User: What does the starting design look like, and how does it sit?

Target, a YlbF family regulator: MNVYDEAHALARALKESPEYTTYLALKEKVSENDDLSASINDFQAKQFQLQAQQVLGGEMGSDMMEQIQNLYQILLKDPLAAQYLQAEFAFTRLVSDVYGILGEVIRLGPQE

Starting nanobody: QVQLVESGGGLVQAGGSLRLSCAASGSTSGLIATGWYRQAPGKQRELVATIFGDGNTDYADSVKGRFTISRDNAKNTVYLQMNSLKPEDTAVYYCRHLQQLLRILFSYWGQGTQVTVSS

Backbone model:
């Protein structure tokens, strides 16, 4: 078996997965509603800023975590937002599992 | 995958200036934050400056007012302008990029560039 052939097969399997197709369909529906898209983007930007601060070693306040939780609760009241966030989480988990499998062999990561 | 190349290090006299560059190449979409770190001999690596995707910056107290972090998105390059250098700034300087894919956060390090400040 050729490694490159198997890599392309994996990419194809990901594209055909229910996680990916559901995520893309909901992403398209969200993109048709500017206010909802902006709210989801704001929530996710804050979430990632908090994660970046934790990883880089900066200071972080409990107010940011509370703001993120409040935004999340508001978004969950919209069924489309809730479905989109769950689909993104499901696809994230699938992708993370694939990287985990590869990581057992390759030791991916930057070298100092 | 993202490859980081630091440049701009060297030997400089106290009071002088250097500009470090951290050029990113490869699959650079989703780069959301960059930190510059330094490691002096026998010391732990320390964060000295951060720039986030929204442009907000943060600095270690030891470098505030002397160092400025900036970004050129067209070149996928982050800079560290170091002014009024002191011998205690002598270290290997590393850039670190964070890349977001879905909800996953990947971290990449450069190989480092030496900065030596002579008295």
């Amino acid at each position: 078996m050729n490694v490159y052939d198997e890599a392309h097969a994996l990419a194809r399997a990901l594209k055909e997965s229910p996680e990916y197709t559901t995520y893309l369909a909901l992403k398209e529906k969200v993109s048709e509603n500017d206010d909802l898209s902006a709210s989801i983007n704001d929530f996710q930007a804050k979430q990632f800023q908090l994660q970046a601060q934790q990883v880089l070693g900066g200071e972080m306040g409990s107010d940011m975590m509370e703001q993120i939780q409040n935004l999340y609760q508001i978004l969950l009241k919209d069924p489309l937002a809730a479905q989109y966030l769950q689909a993104e989480f499901a696809f994230t988990r699938l992708v993370s599992d694939v990287y985990g499998i590869l990581g057992e062999v390759i030791r991916l990561g930057p070298q100092e | 995958q993202v490859q980081l190349v630091e440049s701009g290090g060297g030997l400089v006299q106290a009071g002088g200036s250097l500009r470090l560059s951290c050029a990113a190449s490869g699959s650079t979409s989703g780069l959301i934050a960059t930190g510059w770190y330094r490691q002096a001999p026998g010391k732990q690596r320390e964060l000295v400056a951060t720039i986030f995707g929204d442009g907000n910056t943060d600095y270690a107290d030891s470098v505030k007012g002397r160092f400025t972090i900036s970004r050129d998105n067209a070149k996928n390059t982050v800079y560290l302008q170091m002014n009024s250098l002191k011998p205690e700034d002598t270290a290997v300087y590393y850039c670190r990029h964070l890349q977001q894919l879905l909800r996953i956060l990947f971290s990449y390090w450069g190989q480092g560039t030496q900065v030596t400040v002579s008295s």

Advisor: All structures and binding effects here are computed, not measured. Numbering runs sequentially along each chain.

The binder's CDR3 lies against target helices, with L102 on target Y23, F91, T92 and V95, and R103 salt-bridged to target E88. Binder I32 and Q100 touch target F48, while binder Y37, L47, R96 and L98 gather around target L56.

User: What do L98I/L101V/R103Y/F106T do in CDR3?

Advisor: The predicted effect is negative. Binder I98 keeps leucine's contacts, and Y103 trades the salt bridge for hydrogen bonds to target Y23 and E88. However, V101 and T106 let go of target Y99, and binder L102 loses target Y23 and F91. The lost packing may outweigh the new bonds.

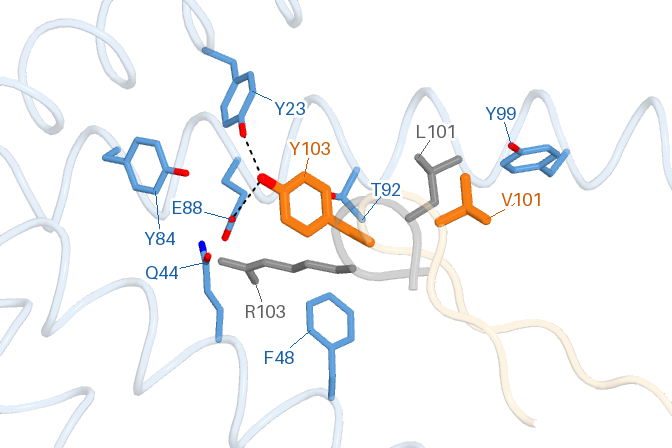
R103Y and L101V near target Y23, E88 and Y99, with old side chains gray, new ones orange and target residues blue. In every panel, a dashed line is a polar contact in that particular model; the discussion ignores those that don't recur across predictions.

User: And L98P/S107H, in the same loop?

Advisor: This variant is predicted to bind far worse, and has no reliable pose. In the parent, L98 covers target A52, V55 and L56, while S107 only grazes target P110. Proline could distort the loop, though histidine may contribute.

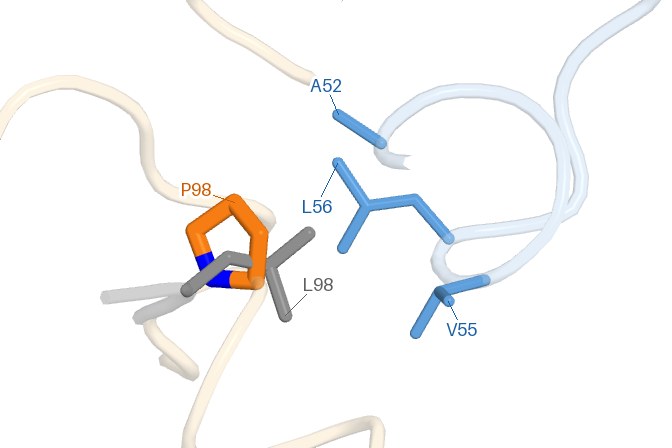
L98P laid onto the parent's pose, beside target A52, V55 and L56.

User: What about L98I/L102F/R103F/S107V?

Advisor: They are predicted to destabilize the complex severely. With the placement uncertain, new contacts cannot be read. Phenylalanine at binder 103 cannot form a salt bridge, and another at 102 might crowd leucine's site.

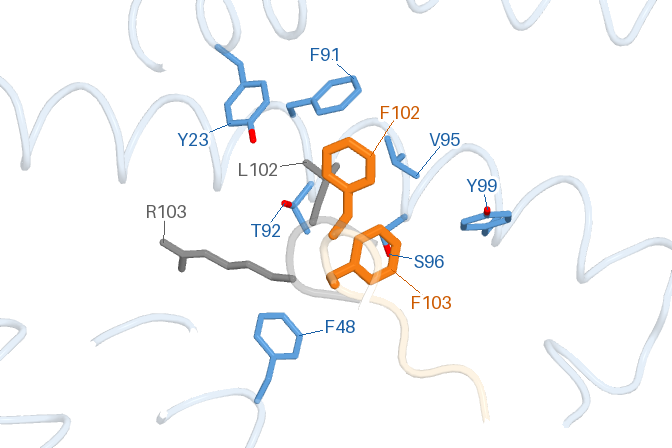
R103F and L102F with target Y23, F91, T92 and V95.

User: How does F52L/L102R fare?

Advisor: It underperforms badly in silico, without a dependable binding mode. The parent's F52, in CDR2, rests on target A52 and Q53. Arginine at binder 102 would bring charge into a largely nonpolar site, a plausible but unisolated cause.

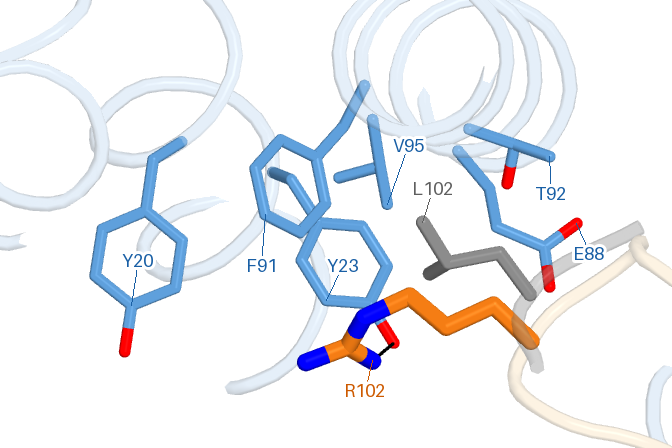
L102R with target Y23, F91, T92 and V95.

User: What happens with Q99M/I104L in CDR3?

Advisor: The pair is predicted to be beneficial and becomes the parent. Binder 99 makes no lasting contact either way, while L104 keeps target T92 and S96 and exchanges V95 for P110. Binder L105 gains target F48 and a backbone hydrogen bond with target Q111. Binder R103 swaps its salt bridge for a hydrogen bond to target Q47. The loop seems to settle differently.

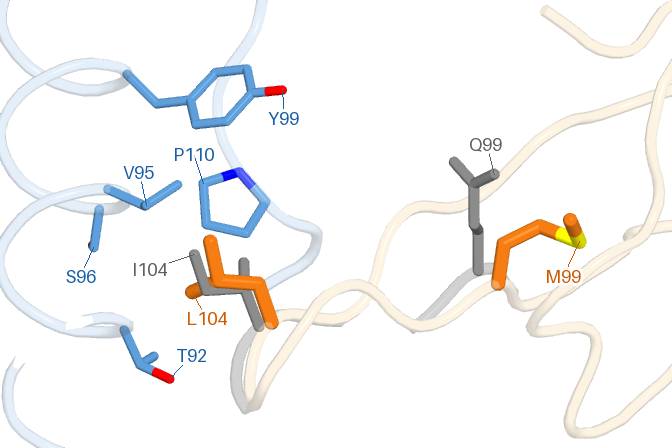
I104L and Q99M with target T92, V95, S96 and P110.

User: And I32T, in CDR1?

Advisor: It is predicted to stabilize the complex, so it is kept. Threonine only brushes target F48, where isoleucine packs, but binder L31 and A33 now reach that ring, and L105 meets target V55. The smaller side chain may let its neighbors approach.

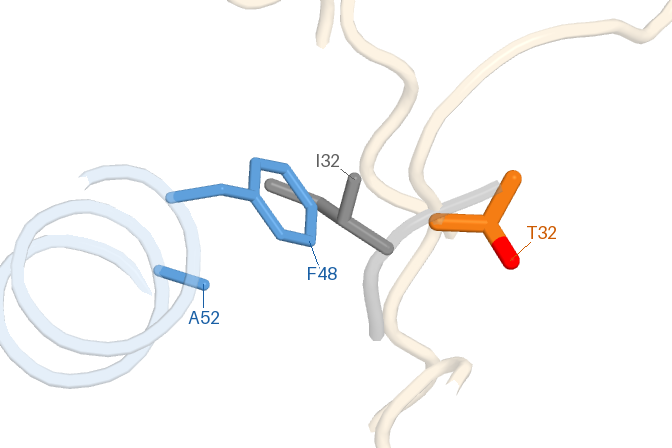
I32T beside target F48 and A52.

User: What about A33M in CDR1 with R96F at the base of CDR3?

Advisor: The predicted effect is strongly negative. Binder M33 extends from target F48 to A52 and L56. Binder F96 still touches target L56 but cannot replace arginine's hydrogen bond to the target V55 backbone, and the backbone bond with target Q111 goes too. Added bulk apparently fails to compensate.

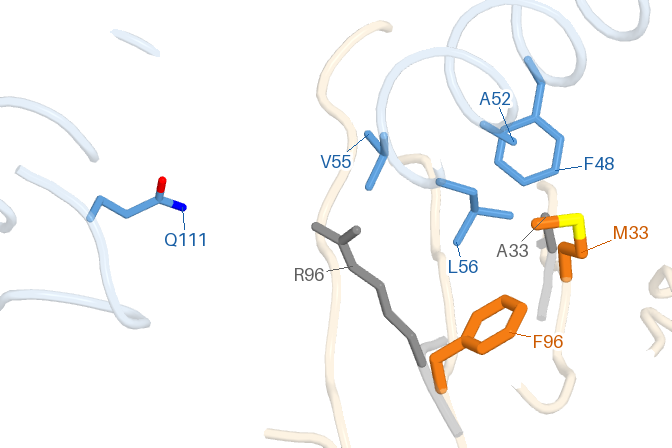
A33M and R96F near target F48, A52, V55 and L56.

User: How does L31F/M99Q do?

Advisor: It outperforms the parent in silico and replaces it. In CDR1, L31 touches only target F48, whereas F31 also spreads over target N41, Q44 and A45. Binder D54 gains a hydrogen bond to target Q49. The restored Q99 makes no steady contact, so the broad ring is the likelier contributor.

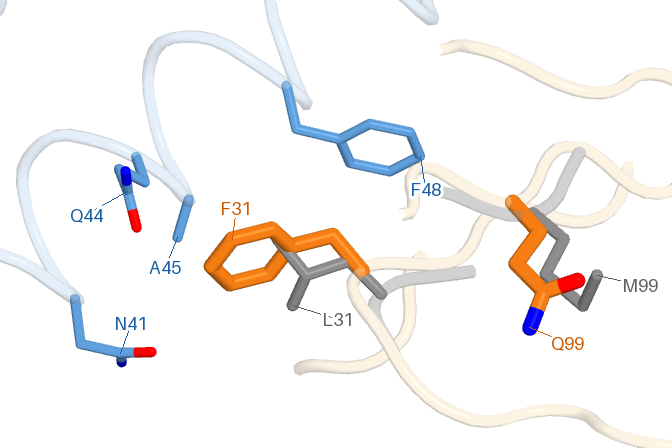
L31F and M99Q with target N41, Q44, A45 and F48.

User: And A33T/D54E/N56K/R103K, across all three loops?

Advisor: Together they are predicted to be deleterious. Binder T33 adds target A52, and K103 forms a salt bridge with target E88. In CDR2, though, E54 drops the bond to target Q49, and K56 stays marginal, like asparagine. Binder L105 also leaves target V55. No single cause stands out.

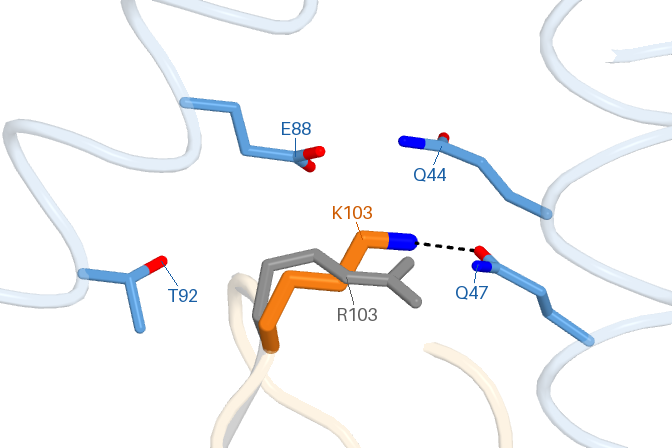
R103K among target Q44, Q47, E88 and T92.

User: What does F106S do alone?

Advisor: The variant is predicted to bind worse. Serine gives up the ring's packing on target Y99, while binder L102 loses target V95 and L105 loses target V55. As with the earlier threonine, a small polar group seems unable to brace CDR3.

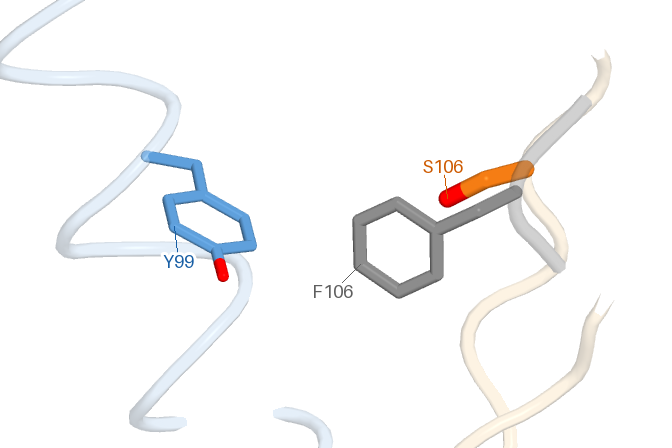
F106S beside target Y99.

User: What about F31W/L102F?

Advisor: This pair underperforms in silico. Binder W31 loses target N41 and F102 loses target T92. The hydrogen bonds from binder R103 to target T92 and from D54 to target Q49 also disappear. Either larger side chain may fit less well.

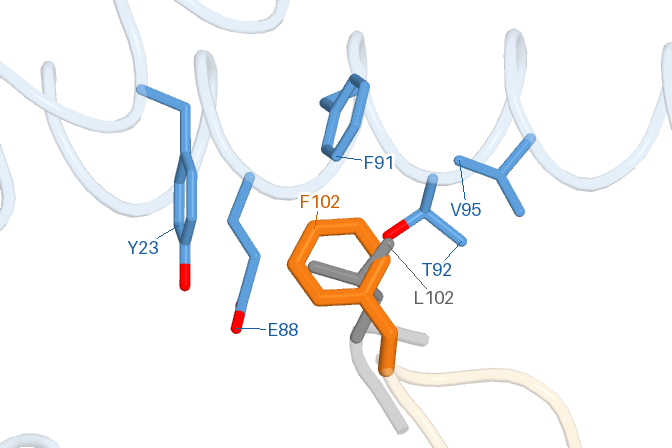
L102F with target Y23, F91, T92 and V95.

User: And R96V?

Advisor: The mutation is predicted to destabilize the complex. Valine hardly reaches target L56 and cannot bond to the target V55 backbone, and binder R103 regaining its salt bridge does not rescue it. Together with the phenylalanine variant, this suggests that arginine's reach and hydrogen bonding matter.

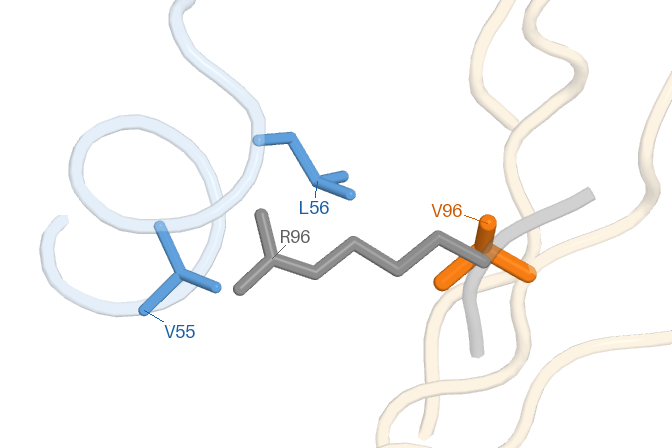
R96V beside target V55 and L56.

User: How does D54E/L104I compare?

Advisor: It is predicted to be neutral, and the parent stays. Binder E54 loses the bond to target Q49, while I104 adds target S96 and P110 to the T92, V95 and Y99 that leucine covers here. The effects may cancel, or both be small.

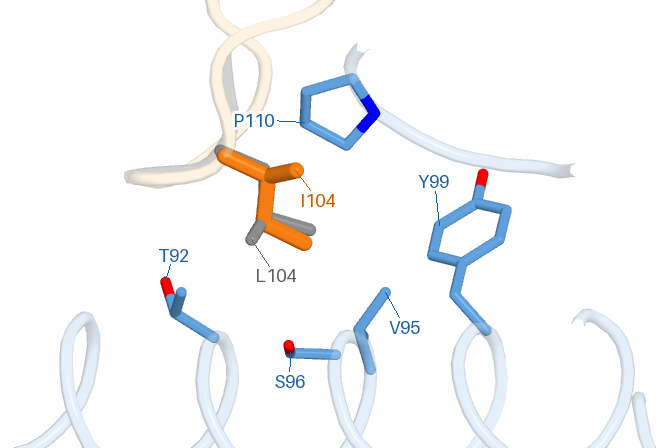
L104I with target T92, V95, S96, Y99 and P110.

User: What about F31Y/R103K?

Advisor: Predicted binding is essentially unchanged, so neither is kept. Binder Y31 retains the ring packing and hydrogen-bonds to target N41. Binder K103 preserves arginine's bonds to target Q47 and T92 but leaves E88, and binder D54 loses target Q49. Both swaps conserve much of the chemistry.

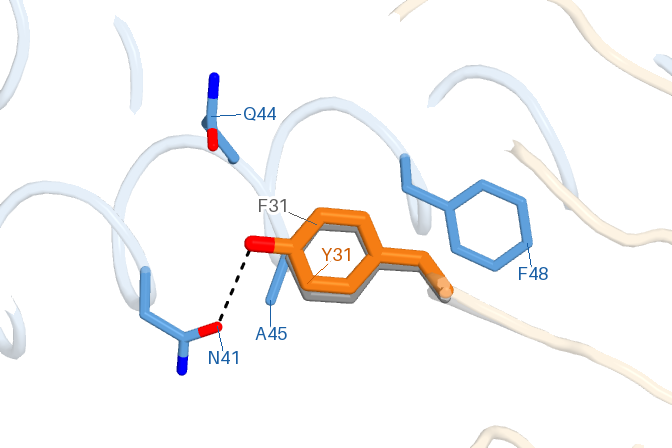
F31Y against target N41, Q44, A45 and F48.

User: And R96Y/L102I/R103Y/L105I?

Advisor: The set is predicted to be highly deleterious, and no trustworthy pose emerges. It removes two hydrogen-bonding arginines and changes the branching of two packed leucines, including binder L105 on target F48, Q51 and V55. Their effects cannot be separated.

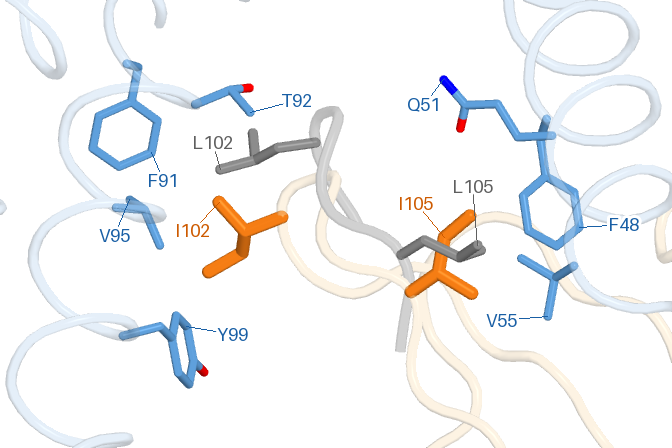
L105I and L102I with target F48, Q51, V55, F91 and V95.

User: What do F52I/L105T/S107D/Y108F do?

Advisor: The predicted effect is positive, making this the parent. Binder I52 adds target F48 and A52 to phenylalanine's Q49 and Q53. Binder T105 gives up target F48 and V55 but hydrogen-bonds to target Q51, keeping the backbone bond with Q111. Binder D107 only skims the target, and position 108 stays clear of it. Closer packing and the polar pairing may outweigh losses elsewhere, including binder D54's bond to target Q49.

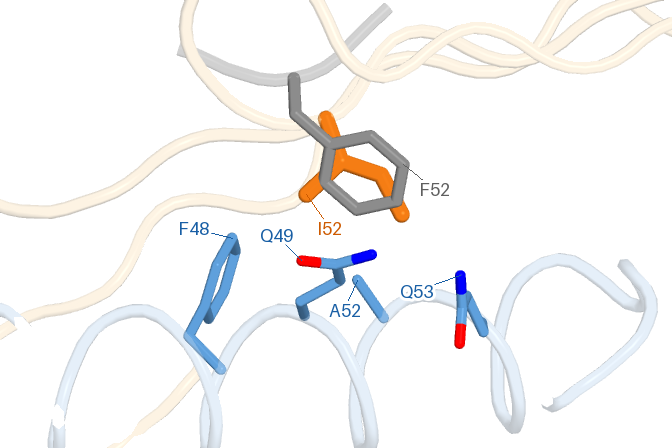
F52I against target F48, Q49, A52 and Q53.

User: And F31L/T32V/L98F/L101V?

Advisor: This variant is predicted to bind worse. Binder L31 loses target Q44 and A45, V32 remains peripheral, and V101 loses a faint touch on target Y99. Binder F98 gains target F48 and Q51 but leaves L56, and T105 loses its bond to target Q51. The new ring may disturb that pairing.

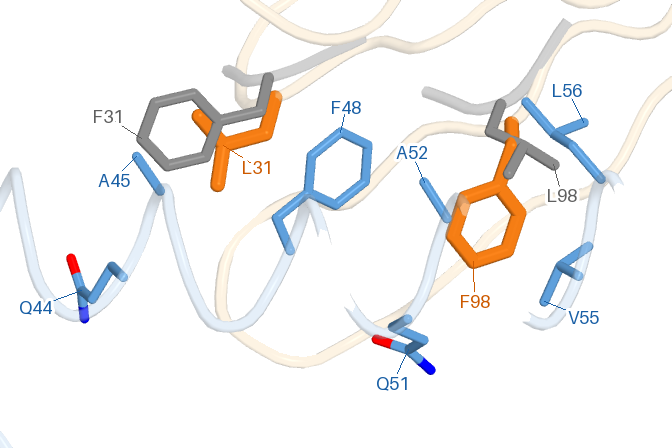
L98F and F31L near target Q44, F48, Q51 and L56.

User: Which design comes out best, and what does this target want?

Advisor: The best carries L31F/I32T/F52I/I104L/L105T/S107D/Y108F and is predicted to bind far better than the start.

Final nanobody: QVQLVESGGGLVQAGGSLRLSCAASGSTSGFTATGWYRQAPGKQRELVATIIGDGNTDYADSVKGRFTISRDNAKNTVYLQMNSLKPEDTAVYYCRHLQQLLRLTFDFWGQGTQVTVSS

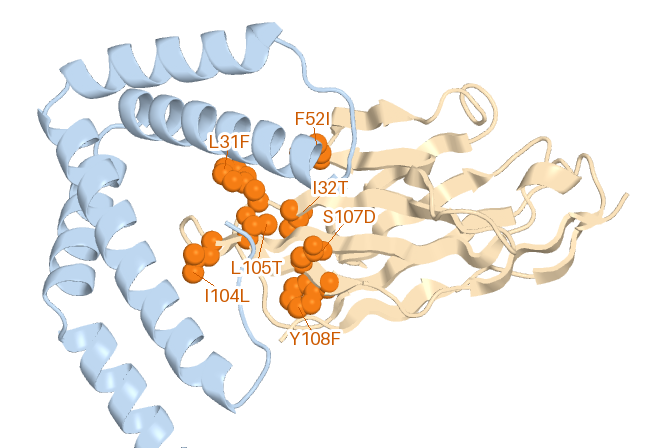
The final complex, with the target pale blue, the binder pale orange and side chains that differ from the start as orange spheres.

The predictions favor surrounding target F48, with phenylalanine or tyrosine at binder 31, a small threonine at 32 and, less certainly, isoleucine at 52. Around target V55 and L56, they favor binder L98 for packing, and R96 and framework Y37 for hydrogen bonds to the target backbone.

Further along CDR3, they favor L102 against target Y23, F91, T92 and V95, leucine or isoleucine at 104, and F106 on target Y99. Binder 103 suits arginine or lysine, although the salt bridge appears dispensable, and threonine at 105 pairs well with target Q51.

The clearest things to avoid are valine at binder 96 and serine at 106, each unfavorable alone in the predictions. Replacing binder L98 or L102, or putting aromatics at 96 or 103, also fares poorly, though always alongside other mutations.